# Shaping a nanobody against a Zoogloea helix-turn-helix regulator

The surface this nanobody covers belongs to a helix-turn-helix transcriptional regulator from Zoogloea. It is formed by helices and two short loops, with arginine, glutamine, glutamate and leucine side chains on one side and a stretch rich in alanine and proline on the other.

Target sequence: MWEDRIVCRLRNSSYRRRNGLDAAAAFGKVLRRLRRQRGLTQEQLGLESDLRRTYVSVLELGRQQPSLTTILKLAAALGEPPGALVDLAADELRRGHHKPRQS

Starting nanobody: EVQLVESGGGVVQPGGSLRLSCAASGSIFNARVMAWYRQAPGKQRELVALIFRRGYTNSADSVKGRFTISRVNAKDTVYLQMNSLRPEDTALYYCYMFRLSSSSAEFYWGQGTLVTVSS

Here is the predicted structure of the unmutated complex.
């Protein structure tokens, strides 16, 4: 009985901390935003960047971090400079850190 | 090796039109994406319009309906038809092309062509 409650508290605490600093989630938000701004489906972006549509979906959901090569392919396919997606992802992380939970 | 050469910039009155062009030098480049960016003094470079090899296009909201991007794949050439020009369109316009090789993404920028819209 009490062990289940202890495990639940520990899982909840650890889960919250990891979610607050996830660079993969920030990248995924940026990727989806830019793709939609360009009027592309996930399949079309995959074709232009030589990536599978399902992998584009995984990246947008923040489930995996992209390799450097993948970042470069996506930036180019979106008509962005090589480092633009990284800069924008860093901005997303800063926006989350600029408004931390109240002290 | 590969150079992008822009042309077509100049001085025009508000409401006027210009056509920018940009060609890649060298053998068949076969860009996946071609685009135009612009940078006004004191501002960040911004995307104006892009076009994919398969023909999809996208334009910034600020130029939608006034600017039209097009490309000729056999010539590795991209164009920007700029109509109903406004003073806020004054900027240095850069050509951008992306080519994907088996092991790398290749990004190319032109030197820029100046567009001045003056009253």

Every structure and outcome here is a computer prediction, untested by experiment. Each step changes the running best, and changes always refer to the nanobody. Numbering is sequential along each chain and follows no antibody scheme.

## The three binding loops

What happens with Arg32→Asn/Tyr96→Arg, in CDR1 and CDR3? The starting nanobody cannot be placed reliably on the target, so the old residues have no known partners. Computed binding goes up, and this becomes the running best. Asn32 rests against target Ala76, while Arg96 makes no lasting contact. A shorter side chain may fit better beside the alanine, but either change could be responsible.

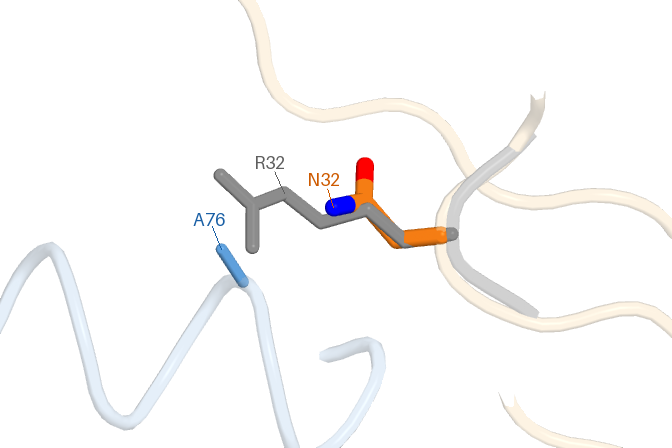
Arg32→Asn near target Ala76, with the old binder overlaid on the new pose, the old side chain gray, the new orange and the target blue. Each close-up shows one of several predicted models, with close polar atoms joined by dashes; a bond that most other predictions lack is treated as absent in the text.

How does Phe52→Lys/Arg54→Asn/Phe98→His fare? In CDR2, Phe52 touches target Arg38, Leu40 and Glu48, and Arg54 lies against target Leu47 and Glu48, its backbone hydrogen-bonding to the latter. In CDR3, Phe98 covers target Gly79 and Glu80. Computed binding falls sharply, and no reliable placement remains. Replacing two phenylalanines with polar residues probably removes useful packing.

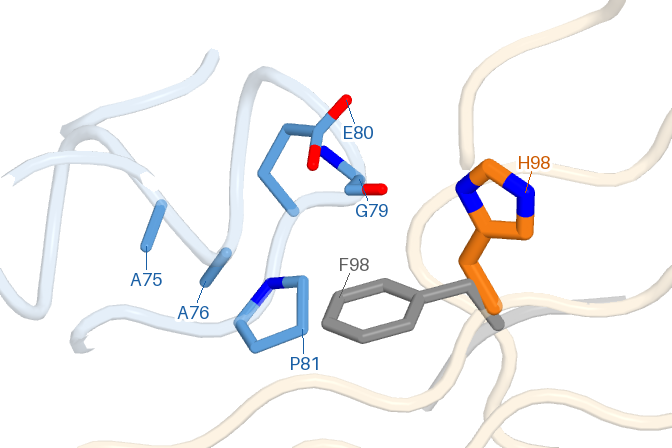
Phe98→His, overlaid on the earlier pose, beside target Gly79, Glu80 and Pro81.

What about Asn32→Lys/Arg53→Lys? Asn32 touches target Ala76, and Arg53 in CDR2 only grazes target Glu48. By the model, this variant is far less likely to bind, and its position is uncertain. Lysine restores a long, positive side chain at 32, which may fit poorly, although the change at 53 could also matter.

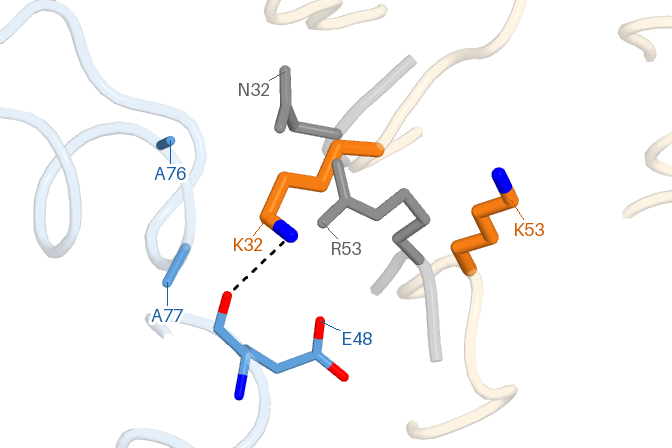
Asn32→Lys/Arg53→Lys with target Glu48, Ala76 and Ala77.

What does Val33→Thr/Phe98→Leu/Phe107→Tyr do? All three old residues meet one target loop: Val33 of CDR1 at Gly79, Phe98 at Gly79 and Glu80, and Phe107 of CDR3 at Pro81. The combination is expected to hurt badly. With no dependable complex to inspect, this step alone cannot show which change is responsible.

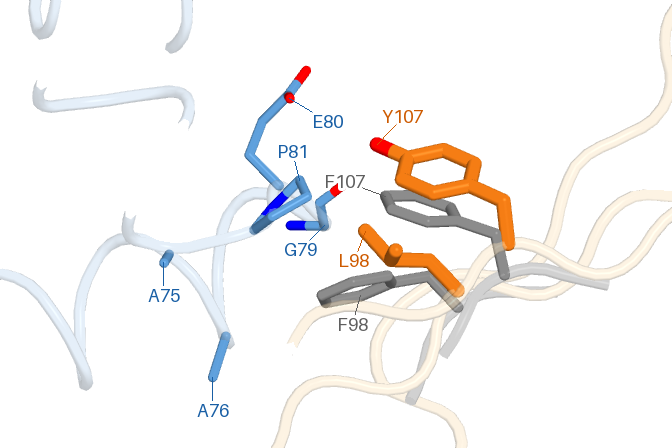
Phe98→Leu/Phe107→Tyr, overlaid on the earlier pose, near target Gly79, Glu80 and Pro81.

## CDR2 and the surface from target Arg38 to Glu48

Where does Asn32→Val/Arg54→Ser/Asn58→Arg lead? Asn32 meets target Ala76, Arg54 meets target Leu47 and Glu48, and Asn58 sits against target Arg38 and Gly39. Computed binding drops steeply, leaving no clear docking position. Arg58 may be repelled by the target's arginine, and serine offers much less packing surface than Arg54.

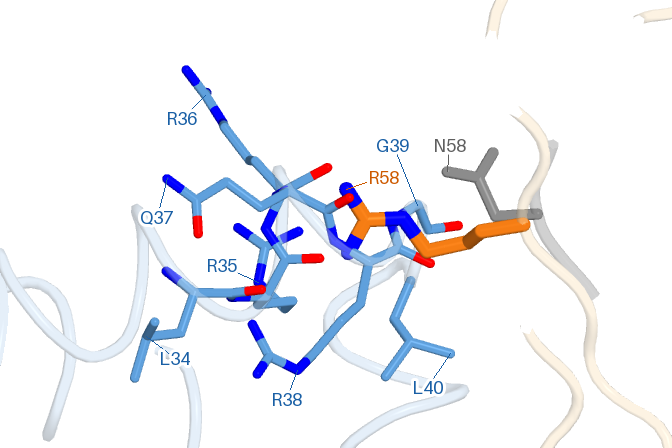
Asn58→Arg, overlaid on the earlier pose, near target Gln37, Arg38 and Gly39.

What follows from Phe52→Tyr/Arg53→Tyr/Tyr56→His? Phe52 contacts target Arg38, Leu40 and Glu48, Arg53 brushes that glutamate, and Tyr56 covers target Leu40, Gln44 and Glu48. The model finds binding much less likely and cannot settle on a complex. Added polarity around the target's leucine, or lost positive charge near its glutamate, could explain this.

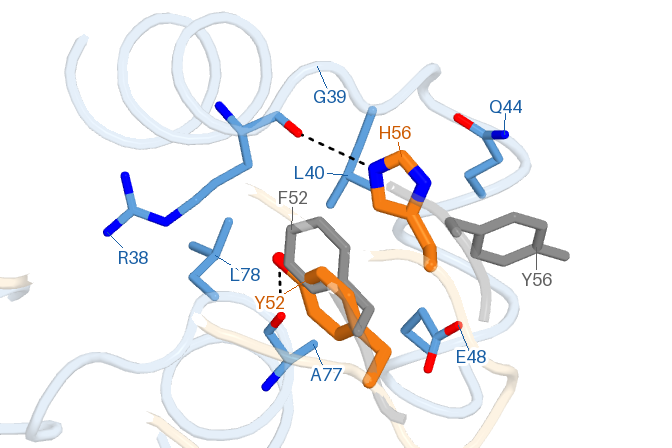
Phe52→Tyr/Tyr56→His with target Arg38, Leu40, Gln44 and Glu48.

And Tyr56→Ser/Asn58→Met/Phe107→Val? Tyr56 lies on target Leu40, Gln44 and Glu48, Asn58 on target Arg38 and Gly39, and Phe107 on target Pro81. These changes are expected to hurt greatly, and no trustworthy arrangement emerges. Shrinking two aromatic residues may loosen both sides of the interface at once.

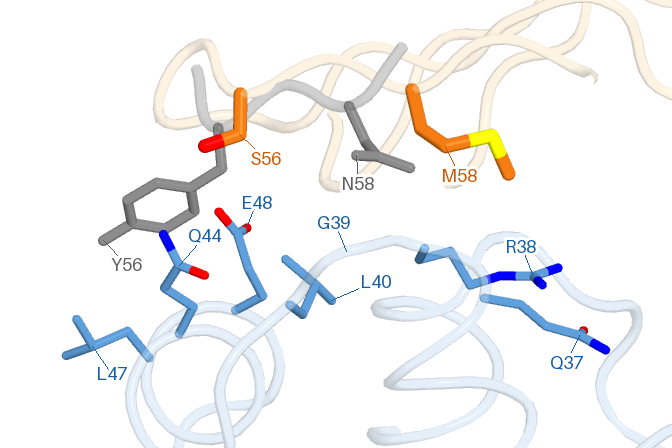
Tyr56→Ser/Asn58→Met with target Arg38, Gly39, Leu40 and Gln44.

What comes of Leu50→His/Phe52→Pro/Arg54→Ser? Leu50 and Phe52 both press on target Arg38, Phe52 also reaches target Leu40 and Glu48, and Arg54 meets target Leu47 and Glu48. Computed binding goes far down, with no reliable placement. Proline removes the aromatic ring and may distort CDR2, though its effect is not isolated.

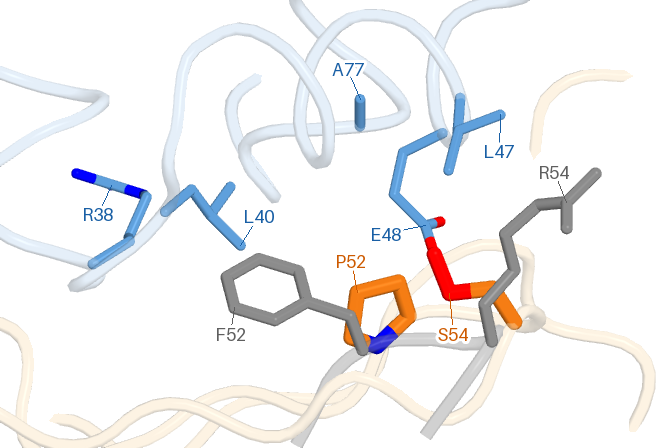
Phe52→Pro/Arg54→Ser with target Arg38, Leu40, Leu47 and Glu48.

How does the design respond to Asn32→Tyr/Tyr56→Leu/Phe107→Asp? Asn32 touches target Ala76, Tyr56 spans target Leu40, Gln44 and Glu48, and Phe107 meets target Pro81. It becomes far less likely to bind, by the model, and loses its defined position. Tyrosine may crowd the alanine, and charged aspartate is probably a poor partner for proline's nonpolar ring.

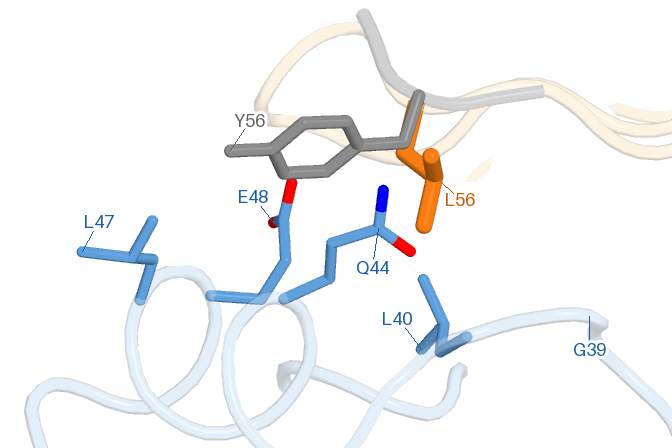
Tyr56→Leu, overlaid on the earlier pose, near target Leu40, Gln44 and Glu48.

What is the effect of Gly55→Thr alone, at a CDR2 residue that only skims target Glu48? Computed binding falls heavily, and the complex becomes uncertain. So faint a contact does not explain the loss. Glycine may allow a backbone turn that branched threonine cannot easily adopt.

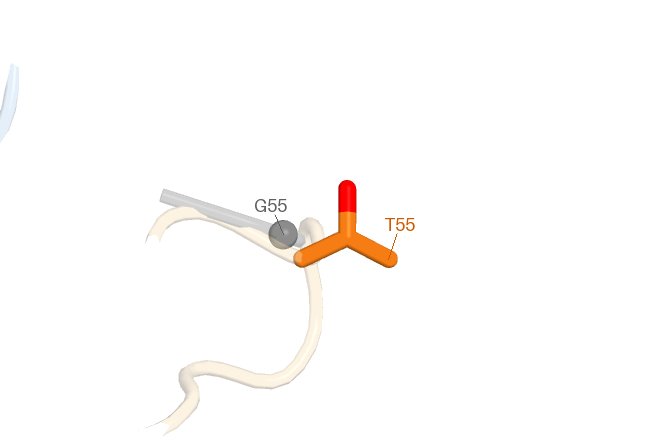
Gly55→Thr, with no target residue close enough to be drawn.

## CDR1, its neighboring loops and the helix end at target Ala77

What is the effect of Val33→Thr alone, where valine rests on target Gly79? Computed binding goes up, and the change is carried forward. Thr33 keeps that contact and hydrogen-bonds to the backbone of target Ala76 and Ala77. Threonine resembles valine in shape, and its hydroxyl probably suits the backbone groups exposed at a helix end.

Elsewhere, Arg53 gains a salt bridge to target Asp50, Leu100 moves from target Ala76 and Pro82 to Leu72 and Lys73, and Ala105 leaves target Pro81. The earlier loss with Val33→Thr/Phe98→Leu/Phe107→Tyr therefore probably involves the CDR3 changes.

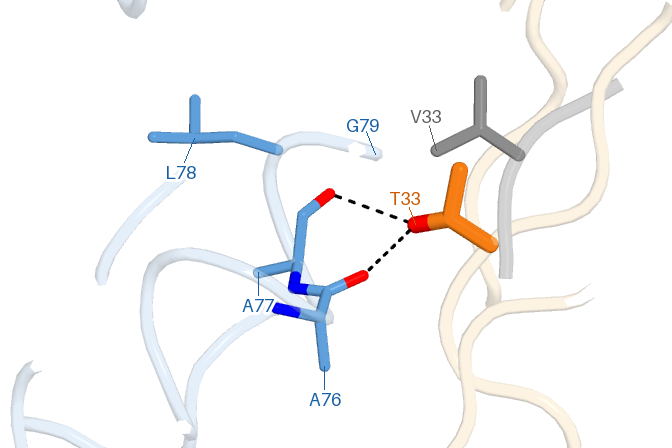
Val33→Thr with target Ala76, Ala77, Leu78 and Gly79.

What happens with Thr33→Ile/Asn58→Glu/Leu100→Ile? Thr33 bonds to target Ala76 and Ala77, Asn58 touches target Arg38, and Leu100 lies on target Leu72 and Lys73. The set is expected to hurt severely, and the nanobody cannot be placed with confidence. Isoleucine lacks threonine's hydroxyl, a plausible cause, though the other changes may contribute.

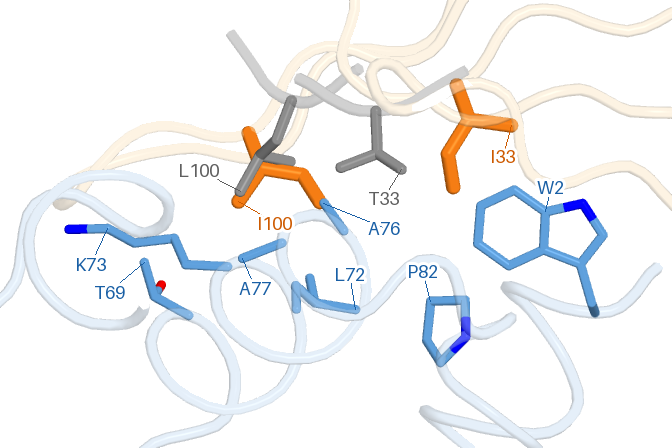
Thr33→Ile/Leu100→Ile with target Leu72, Lys73, Ala76 and Ala77.

How does Arg53→Lys/Tyr56→Leu/Phe107→Ile compare? Arg53 now hydrogen-bonds to target Leu47 and Glu48 and pairs with target Asp50. Tyr56 touches target Leu40 and Gln44, and Phe107 touches target Ala76 and Pro82. Computed binding goes down. Lys53 keeps only the bond from its own backbone to target Glu48, Leu56 touches only target Gln44, and Ile107 meets target Pro81. Phe98 leaves target Gly79, whose backbone now bonds to Arg96. Losing the polar contacts of Arg53 may account for the decline.

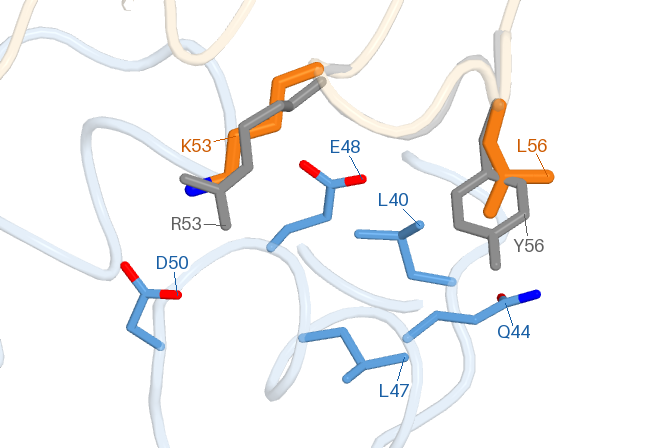
Arg53→Lys/Tyr56→Leu with target Gln44, Leu47, Glu48 and Asp50.

## CDR3 at the target's prolines, and the CDR2 flank

What does Phe29→Ser/Ser104→Gly/Ala105→Val do? None of the old residues, one in CDR1 and two in CDR3, touches the target consistently. By the model, the variant is more likely to bind, and it becomes the running best. Val105 reaches target Leu72, Ala76 and Pro82, and Phe98 adds target Pro81. Ser29 and Gly104 make no lasting contact, so valine filling a nonpolar patch is the likeliest explanation, though indirect effects remain possible.

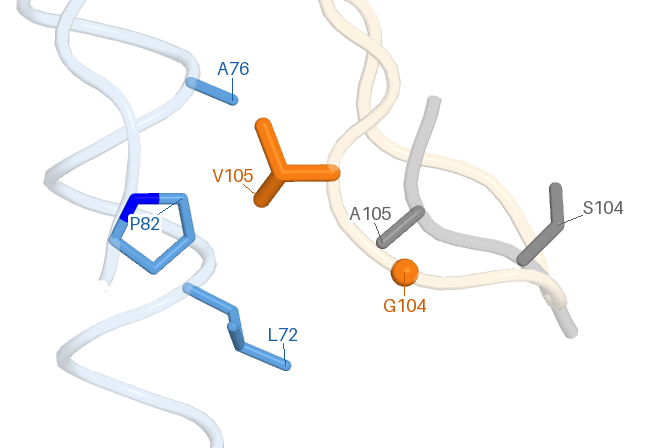
Ser104→Gly/Ala105→Val with target Leu72, Ala76 and Pro82.

What about Tyr56→Leu/Val105→Ala? Tyr56 now touches only target Gln44, while Val105 covers target Leu72, Ala76 and Pro82. Computed binding drops sharply. Leu56 keeps the glutamine contact, but Ala105 falls short of the patch. Phe98 and Leu100 shift onto target Ala76, and Thr33 loses its hydrogen bonds. This suggests that valine also helps hold the neighboring loop in position.

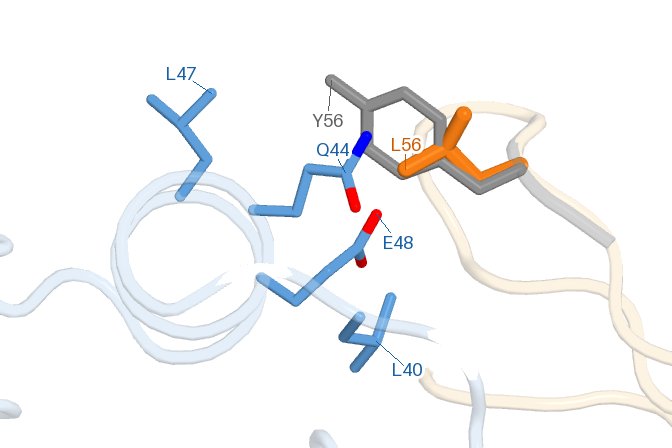
Tyr56→Leu with target Leu40, Gln44, Leu47 and Glu48.

Where does Phe98→Tyr/Phe107→Leu lead? Phe98 lies along target Gly79, Glu80 and Pro81, and Phe107 on target Pro81 and Pro82. The pair is expected to hurt a great deal. Tyr98 keeps its partners, adds target Ala76 and bonds to the backbone of target Glu80, while Asn58 and Arg96 also gain bonds to the target backbone. However, Leu107 has no steady partner, Thr33 loses its hydrogen bonds, and Val105 leaves target Leu72. The new bonds apparently cannot make up for these losses.

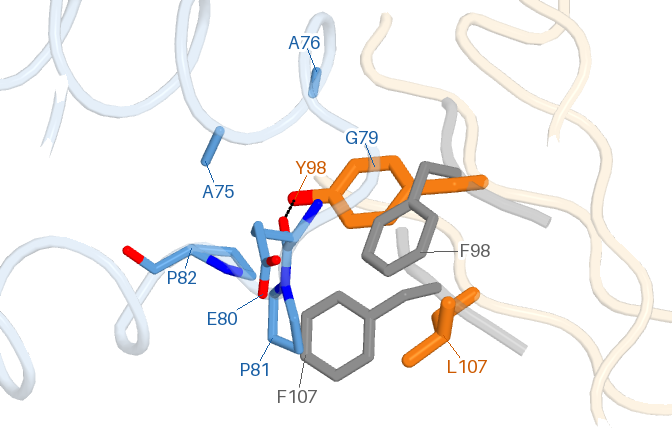
Phe98→Tyr/Phe107→Leu with target Ala76, Glu80, Pro81 and Pro82.

What follows from Leu50→Tyr/Phe98→Gln? Leu50 leans on target Arg38, and Phe98 on target Gly79 through Pro81. The model makes binding far less likely and gives no dependable complex. Tyrosine may be too bulky at 50, and flexible, polar glutamine probably replaces a flat ring poorly.

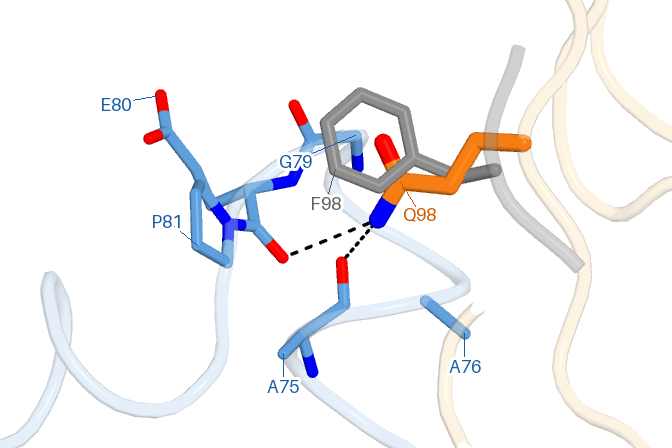
Phe98→Gln with target Gly79, Glu80 and Pro81.

How does Asn30→Ser/Tyr56→Leu/Phe107→Ile fare? Asn30 in CDR1 has no steady partner, Tyr56 touches target Gln44, and Phe107 covers target Pro81 and Pro82. Computed binding goes up, and all three changes are kept. Ser30 makes no lasting contact, Leu56 retains target Gln44, and Ile107 retains only target Pro81, so the contacts do not explain the gain. The result does suggest that the earlier losses involving Leu56 owe more to accompanying changes, such as Arg53→Lys and Val105→Ala, although the surrounding sequences differ.

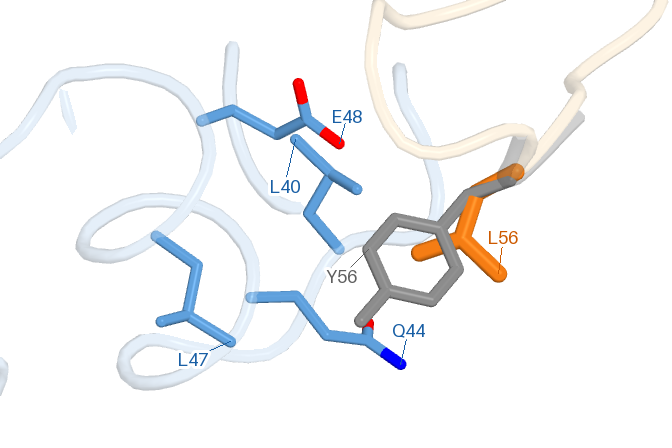
Tyr56→Leu beside target Leu40, Gln44, Leu47 and Glu48.

## The whole interface

The best design overall carries Phe29→Ser/Asn30→Ser/Arg32→Asn/Val33→Thr/Tyr56→Leu/Tyr96→Arg/Ser104→Gly/Ala105→Val/Phe107→Ile. By the model, it is far more likely to bind than the starting nanobody, and its interface is predicted with confidence.

Its sequence: EVQLVESGGGVVQPGGSLRLSCAASGSISSANTMAWYRQAPGKQRELVALIFRRGLTNSADSVKGRFTISRVNAKDTVYLQMNSLRPEDTALYYCRMFRLSSSGVEIYWGQGTLVTVSS

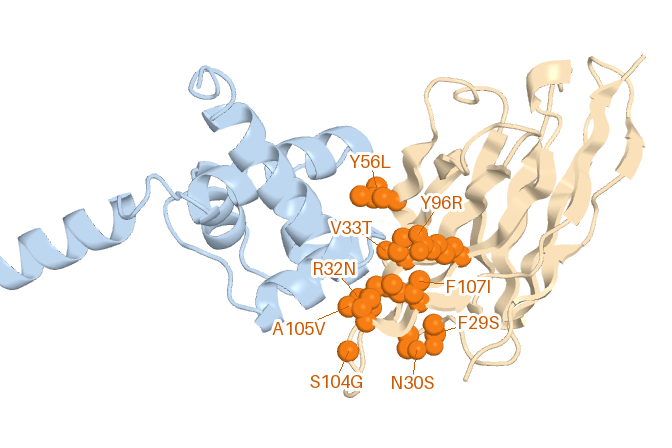
The whole final complex, with the target pale blue, the nanobody pale orange and the side chains that differ from the start as orange spheres.

From target Leu72 to Pro82, the predictions favor a small hydrogen-bonding side chain surrounded by nonpolar packing. Nanobody Thr33, the only gain isolated by a single change, bonds to the backbone at the helix end, with compact Asn32 beside it. Phe98 lies along the target loop, Leu100 and Val105 cover the helix, and isoleucine or phenylalanine at 107 meets target Pro81.

From target Arg38 to Glu48, they favor keeping the nanobody's nonpolar Leu50 and Phe52, its Arg53 and Arg54 near the glutamate, flexible Gly55 and neutral Asn58. Position 56 accepts leucine or tyrosine. The salt bridge to target Asp50 is absent from the best design, so it appears dispensable.

The predictions argue most directly against threonine at 55 and against shrinking Val105. Replacing Phe52 or Phe98 always accompanies a large computed loss, though only in combination with other changes. New hydrogen bonds elsewhere are not expected to help if they come at the cost of those from Thr33 and the packing of CDR3.